Client: The target is a nucleotidyltransferase domain-containing protein from Bacteroidia, or possibly one domain of it: MNRQHINDLDNEIVKRLKPLKPLRIILFGSYAYGTPTDNSDIDICIVMEKVKSKIEEKRKARKLLKGLPIAKDILIPSKSEYDFYKDEFGSVYMDIDKKGKLLWSNT

The starting design is a 93-residue minibinder: NPKKVVKEFLDLLKRIQKKGGKMSLKKFKKIFRELFKVLKNAKLSEKEQEEVKHYLSRIHLKVEKMKDRGQKFVDREEIQAFIFLLEKILKIL

Predicted complex (target, then binder):
């Protein structure tokens, strides 16, 4: 029932982030993993086809999510960056790919 | 060898912290990528590998956030956080 379940907050996150045209939206960190070592905010990885400016894309994402329990960590990798690091020992993207909660995918 | 590499990185960060200096993010990333390679090959139990991966991913997340901000230098609070996480890894090794 817990993190396997897509809840109302998860659906709202997806709805608000759709204007960025993401390839994937994945929750990570203590909220998604349920670890007792971190009691922190919702952390969101937004995989994009291309990223011209990470600063600008993060600014847009934070604006779209305003009013929600905001993610403390927003990562916006390009697809190529995500695919490169997901197999790298100890990378944050390996954790996200293996343990993250997939909210949405543009298949 | 992995223990030595982690200890050398720790010693560097601690010296920078005590002198009130800054470390370029470029230099930090280069050393950190070497750390990935060395720790991948460390002879650790399955449980120890998972603990090391956990701390490595937390360091990598902080680096990614700095890159995303266009940050050029690692500040004092970030150096302190990196020291904390690297000390956790050292204890496993």
């Amino acid at each position: 029932m817990n993190r396997q379940h897509i809840n109302d907050l998860d659906n709202e996150i997806v709805k608000r982030l759709k204007p960025l045209k993401p390839l994937r939206i994945i929750l990570f960190g203590s909220y998604a993993y349920g670890t007792p070592t971190d009691n922190s905010d919702i952390d969101i990885c937004i995989v994009m086809e291309k990223v011209k400016s990470k600063i600008e894309e993060k600014r847009k994402a934070r604006k779209l999510l305003k009013g929600l329990p905001i993610a403390k960590d927003i990562l916006i990798p390009s697809k190529s960056e995500y695919d490169f690091y997901k197999d790298e020992f100890g990378s944050v993207y390996m954790d996200i790919d293996k343990k993250g909660k997939l909210l949405w995918s543009n298949t | 060898n992995p223990k030595k590499v982690v200890k050398e990185f720790l010693d560097l960060l601690k010296r920078i912290q005590k002198k009130g200096g800054k470390m370029s993010l470029k230099k930090f990333k280069k050393i950190f990528r070497e750390l990935f390679k060395v720790l991948k090959n460390a002879k650790l139990s399955e449980k120890e590998q998972e603990e090391v991966k956990h701390y490595l991913s937390r360091i990598h997340l902080k680096v990614e956030k700095m890159k995303d901000r266009g940050q050029k230098f690692v500040d004092r609070e970030e150096i302190q956080a990196f020291i904390f996480l690297l000390e956790k890894i050292l204890k496993i090794l």

What site does it cover?

Consultant: Binder helices 2 and 3 meet the target's F89 loop and the adjoining helix. Helix 3 continues across hydrophobic target residues F28 and L75 toward charged D73 and K54. All structures and outcomes here come from computational prediction, with no assay behind them.

Client: Round 1 is K65R. Binder K65 forms a salt bridge with target D73.

Consultant: The edit is predicted to weaken binding. Arginine keeps the charge, but the complex cannot be modelled reliably, so the cause is unclear.

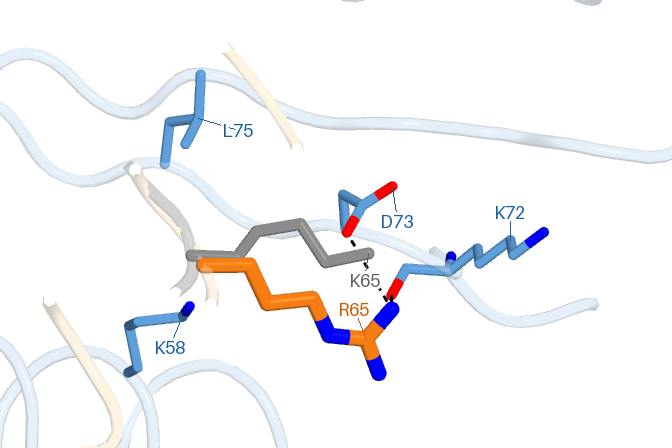
K65R near target D73 and L75, with the old side chain gray, the new one orange and target residues blue. Dashes in these pictures mark polar contacts in a single prediction; the discussion ignores those that don't recur across predictions.

Client: What about L61G? That leucine rests against target F28, D73, L75 and V92.

Consultant: Predicted binding weakens, and the binder's placement becomes uncertain. Glycine probably uncovers the hydrophobic patch and loosens the helix.

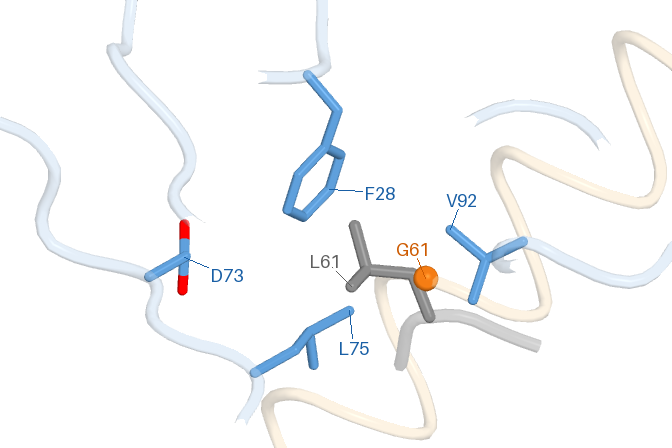
L61G among target F28, D73, L75 and V92.

Client: K53I replaces a lysine that touches target F89 and G90, near the like-charged K98.

Consultant: It is predicted to weaken binding, leaving no dependable arrangement. Losing a long, polar side chain may cost more than relieving the repulsion gains.

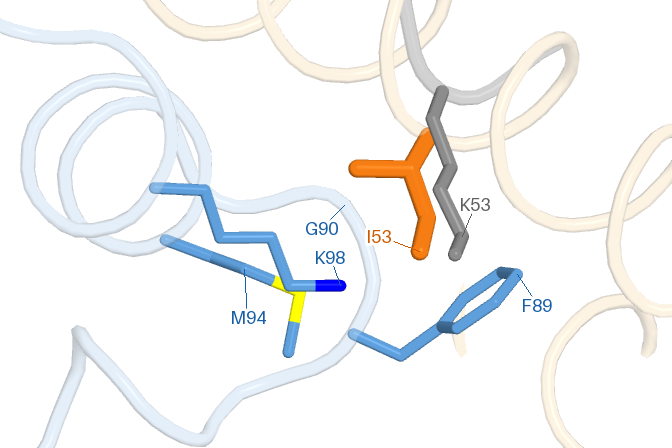
K53I beside target F89, G90 and K98.

Client: And E64Y? The glutamate pairs with target K54 and hydrogen-bonds to Y93, though acidic E81 is close.

Consultant: Weaker binding is expected. Tyrosine's contacts are unresolved, but its ring may fit poorly there.

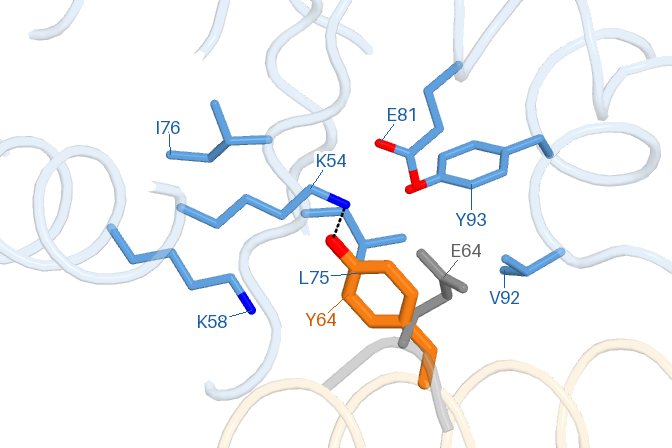
E64Y near target K54, E81 and Y93.

Client: S57Y changes a serine that touches target V92 and hydrogen-bonds to D95 and, backbone to backbone, G90.

Consultant: This is predicted to weaken binding. No clear docking emerges; perhaps a rigid ring crowds the close approach to the loop.

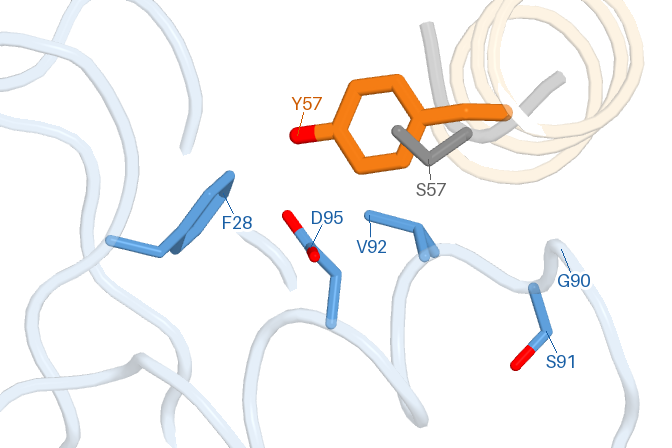
S57Y beside target G90, V92 and D95.

Client: Round 6 combines L25I and K53R. Binder L25 has no lasting target contact, while K53 lies on target F89 and G90.

Consultant: Together they are predicted to strengthen binding, and both enter the incumbent, our best design so far. R53 still touches F89 and forms a salt bridge with target D95, despite nearby K98 and K99. Binder E50 also pairs with K99, while binder E64 loses its bridge to target K54. Arginine's reach plausibly helps, though neither edit is isolated.

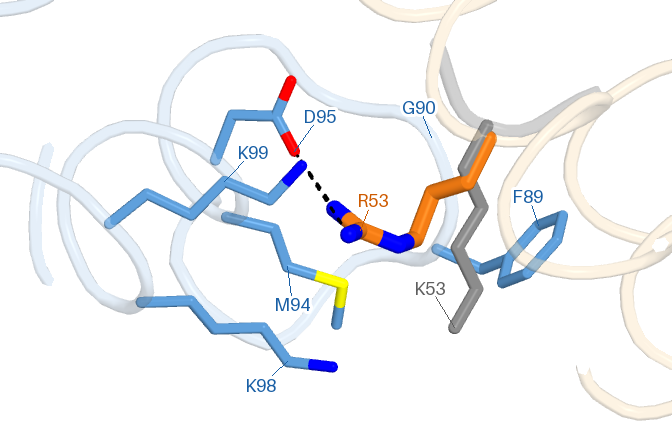
K53R near target F89, D95, K98 and K99.

Client: What of K40R with R53E? Both old residues touch target F89, and R53 has that D95 bridge.

Consultant: Modelled binding is far weaker, with no trustworthy geometry. Glutamate could repel D95, but K40R may contribute.

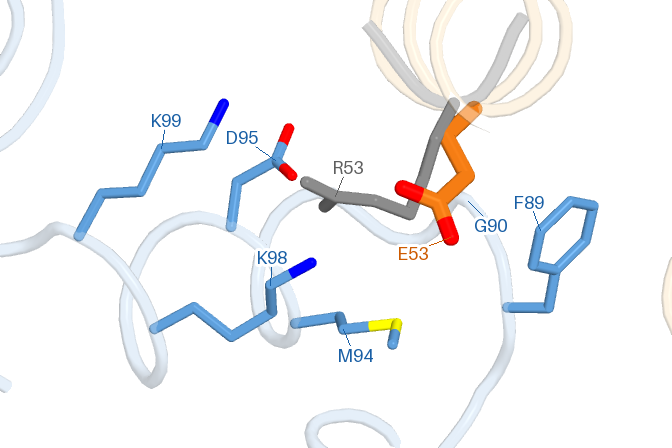
R53E near target F89 and D95.

Client: F36Y comes with R53N. Binder F36 lies along target E88 through S91, and R53 pairs with target D95.

Consultant: The pair is predicted to weaken binding greatly. The new contacts are unknown; asparagine cannot make the salt bridge, and tyrosine's hydroxyl might also disturb the loop.

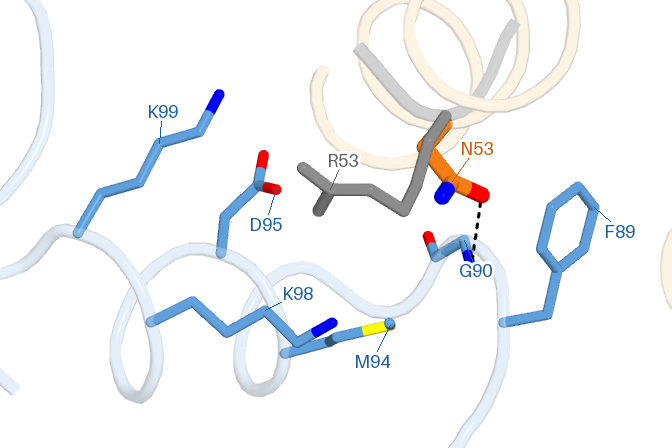
R53N beside target F89 and D95.

Client: How about R53I with S57N? Both old side chains engage target D95.

Consultant: Predicted binding falls sharply, and the binder finds no definite position. Disturbing two partners of D95 at once may be responsible.

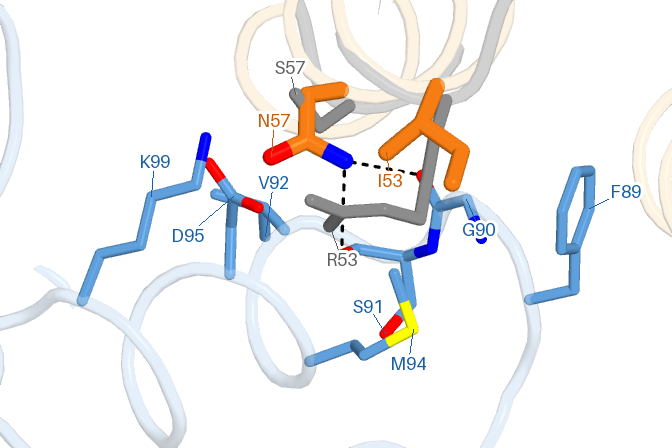
R53I and S57N around target G90 and D95.

Client: And R53E with S57N, replacing those same D95 partners?

Consultant: Much weaker binding is predicted here too. Charge repulsion is plausible, but there is no reliable structure, and the edits' effects cannot be separated.

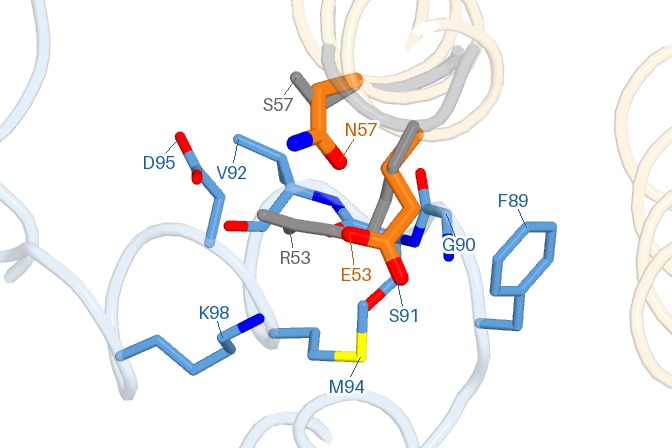
R53E and S57N around target G90, D95 and K98.

Client: K67E reverses a positive charge close to target K54.

Consultant: The reversal is predicted to weaken binding. E67 finds no consistent partner, although binder E64 regains its bridge to K54. These contacts don't explain the decline.

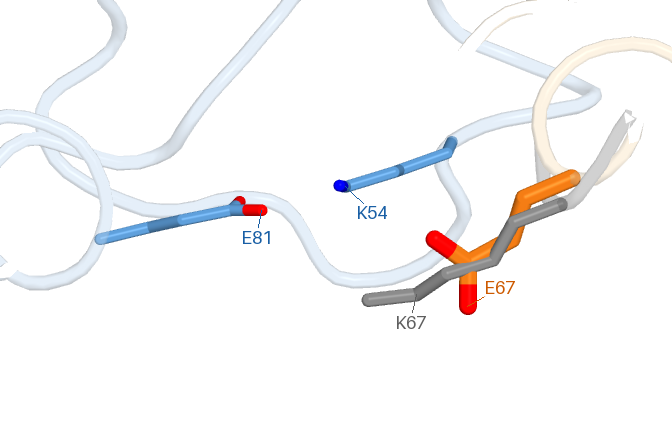
K67E near target K54 and E81.

Client: Round 12 joins K65R and D68E. The old residues form salt bridges with target D73 and K54, respectively.

Consultant: Binding is expected to weaken greatly, and the arrangement is uncertain. Both charges are preserved, so side-chain length or shape probably matters.

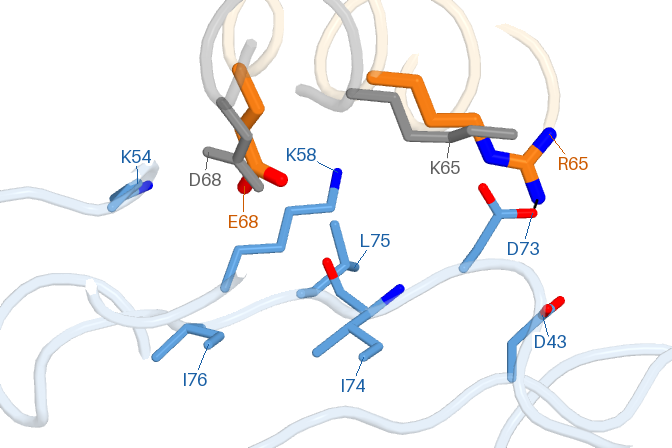
D68E and K65R near target K54, K58 and D73.

Client: What does K65R alone do to this incumbent, where the lysine still pairs with target D73?

Consultant: It weakens predicted binding. Arginine keeps the D73 bridge, and binder E64 and D68 gain bridges to target K54 and K58. The contacts offer no explanation, a reminder that extra salt bridges need not improve a design.

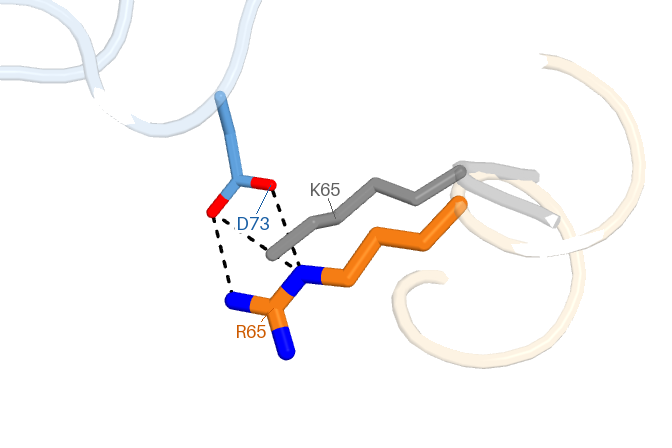
K65R beside target D73.

Client: L39Y alters a leucine that only grazes target F89.

Consultant: A large loss of binding is predicted, without a credible docked structure. Tyrosine might crowd the loop or upset the packing between the binder's helices.

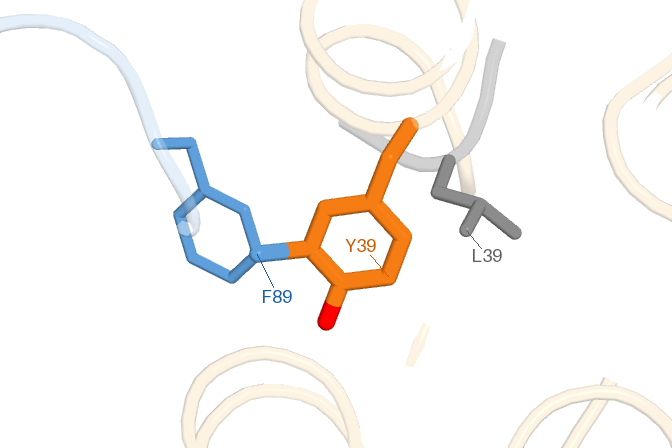
L39Y beside target F89.

Client: What about Q49V with S57R? Binder Q49 brushes target F89, and S57 hydrogen-bonds to target G90 and D95.

Consultant: They are predicted to weaken binding severely. The contacts are unresolved. Arginine may be hard to accommodate, and valine suits helices poorly, so either could contribute.

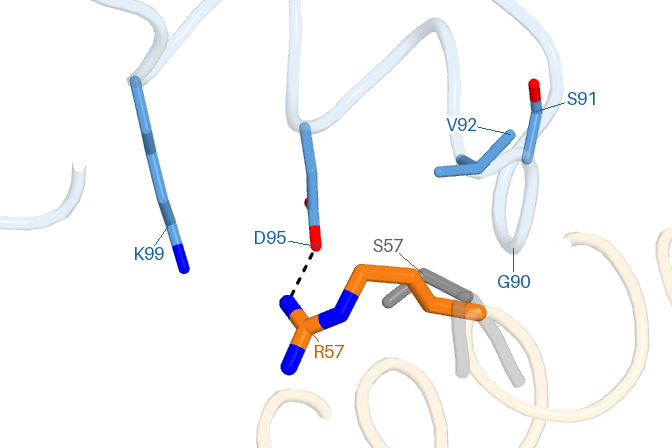
S57R near target G90, D95 and K99.

Client: D68Q removes the charge from an aspartate that forms a salt bridge with target K54.

Consultant: This edit is predicted to strengthen binding and joins the incumbent. Q68 lies against target K54 and L75 and hydrogen-bonds to the backbone of I74 and I76. Its longer reach and its amide, which both donates and accepts hydrogen bonds, likely suit that exposed backbone.

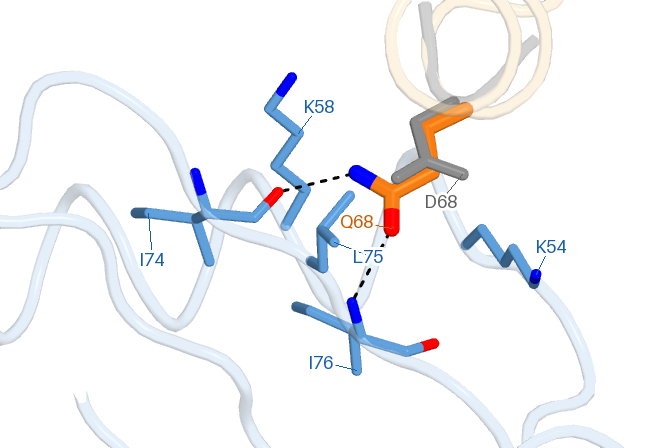
D68Q beside target K54, I74, L75 and I76.

Client: And F36R? The phenylalanine covers target E88, F89, G90 and S91.

Consultant: Predicted binding strengthens, so the incumbent takes R36. It forms a salt bridge with E88, hydrogen-bonds to the F89 backbone and touches G90, while binder R33 loses its own E88 bridge. This edge of the loop seems to favor a polar partner.

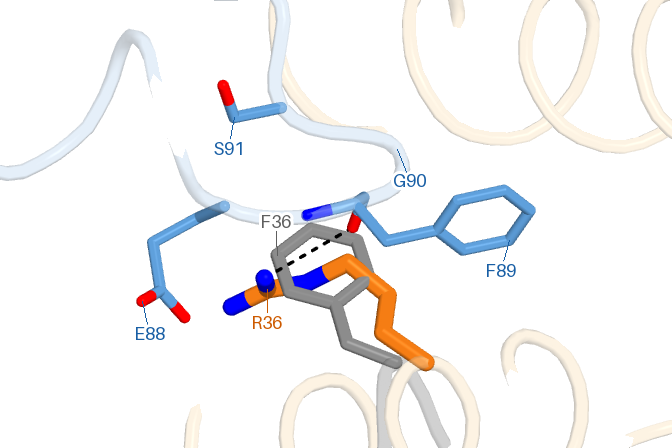
F36R against target E88, F89, G90 and S91.

Client: S57F comes with E64W. The serine bonds to target G90 and D95, and the glutamate to target Y93.

Consultant: Far weaker binding is computed, with no secure placement. Aromatic bulk may be the problem, as with the earlier tyrosines at these positions, though neither edit can be singled out.

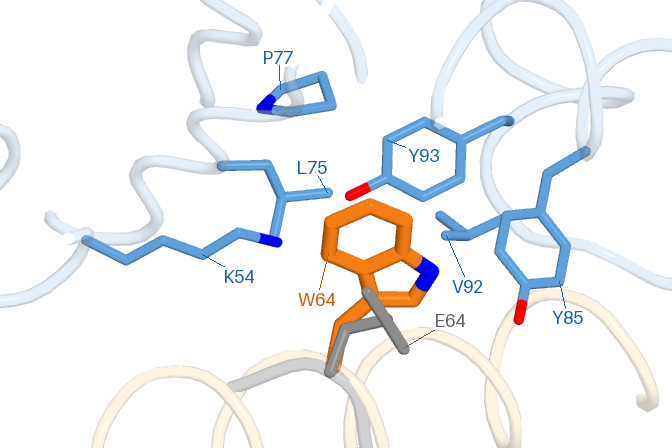
E64W laid onto the earlier design's pose, near target K54, L75 and Y93.

Client: What happens with S57M, at that serine contacting target G90 and D95?

Consultant: Predicted binding is essentially unchanged, and the incumbent keeps serine. Methionine retains the G90 backbone bond and nestles against target S91, V92 and D95. That packing may offset the lost D95 hydrogen bond, suggesting that a larger side chain can fit if it is flexible and uncharged.

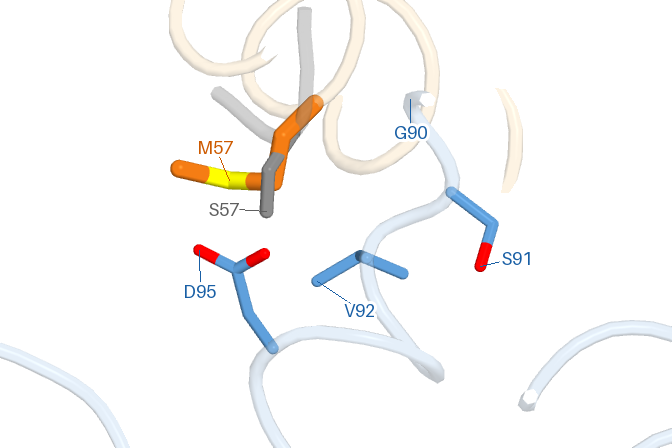
S57M among target G90, S91, V92 and D95.

Client: Which design comes out best overall?

Consultant: The one carrying L25I, F36R, K53R and D68Q, predicted to bind far more strongly than the start: NPKKVVKEFLDLLKRIQKKGGKMSIKKFKKIFRELRKVLKNAKLSEKEQEEVRHYLSRIHLKVEKMKQRGQKFVDREEIQAFIFLLEKILKIL

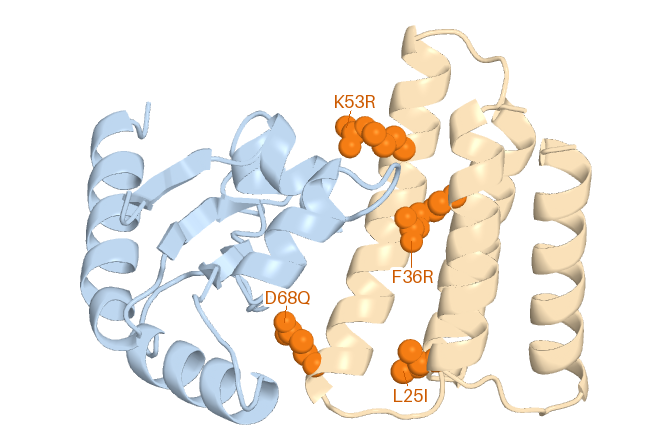
The final complex, with the target pale blue, the binder pale orange and side chains that differ from the start as orange spheres.

Client: So what does this target want from a binder?

Consultant: The predictions favor arginines at binder positions 36 and 53, facing target E88 and D95, although R53's gain comes alongside L25I. Binder K40, Q49 and L56 surround target F89, while serine or methionine at 57 keeps the backbone bond to target G90.

Further along, they favor binder H60 against target V92 and Y93, a hydrophobic L61 over target F28 and L75, glutamate at 64 for target Y93, lysine at 65 for target D73, and glutamine at 68 for the target backbone at I74 and I76.

They argue against aromatic rings at binder positions 39, 57 and 64, glycine at 61, isoleucine at 53, glutamate at 67, and even the seemingly conservative arginine at 65.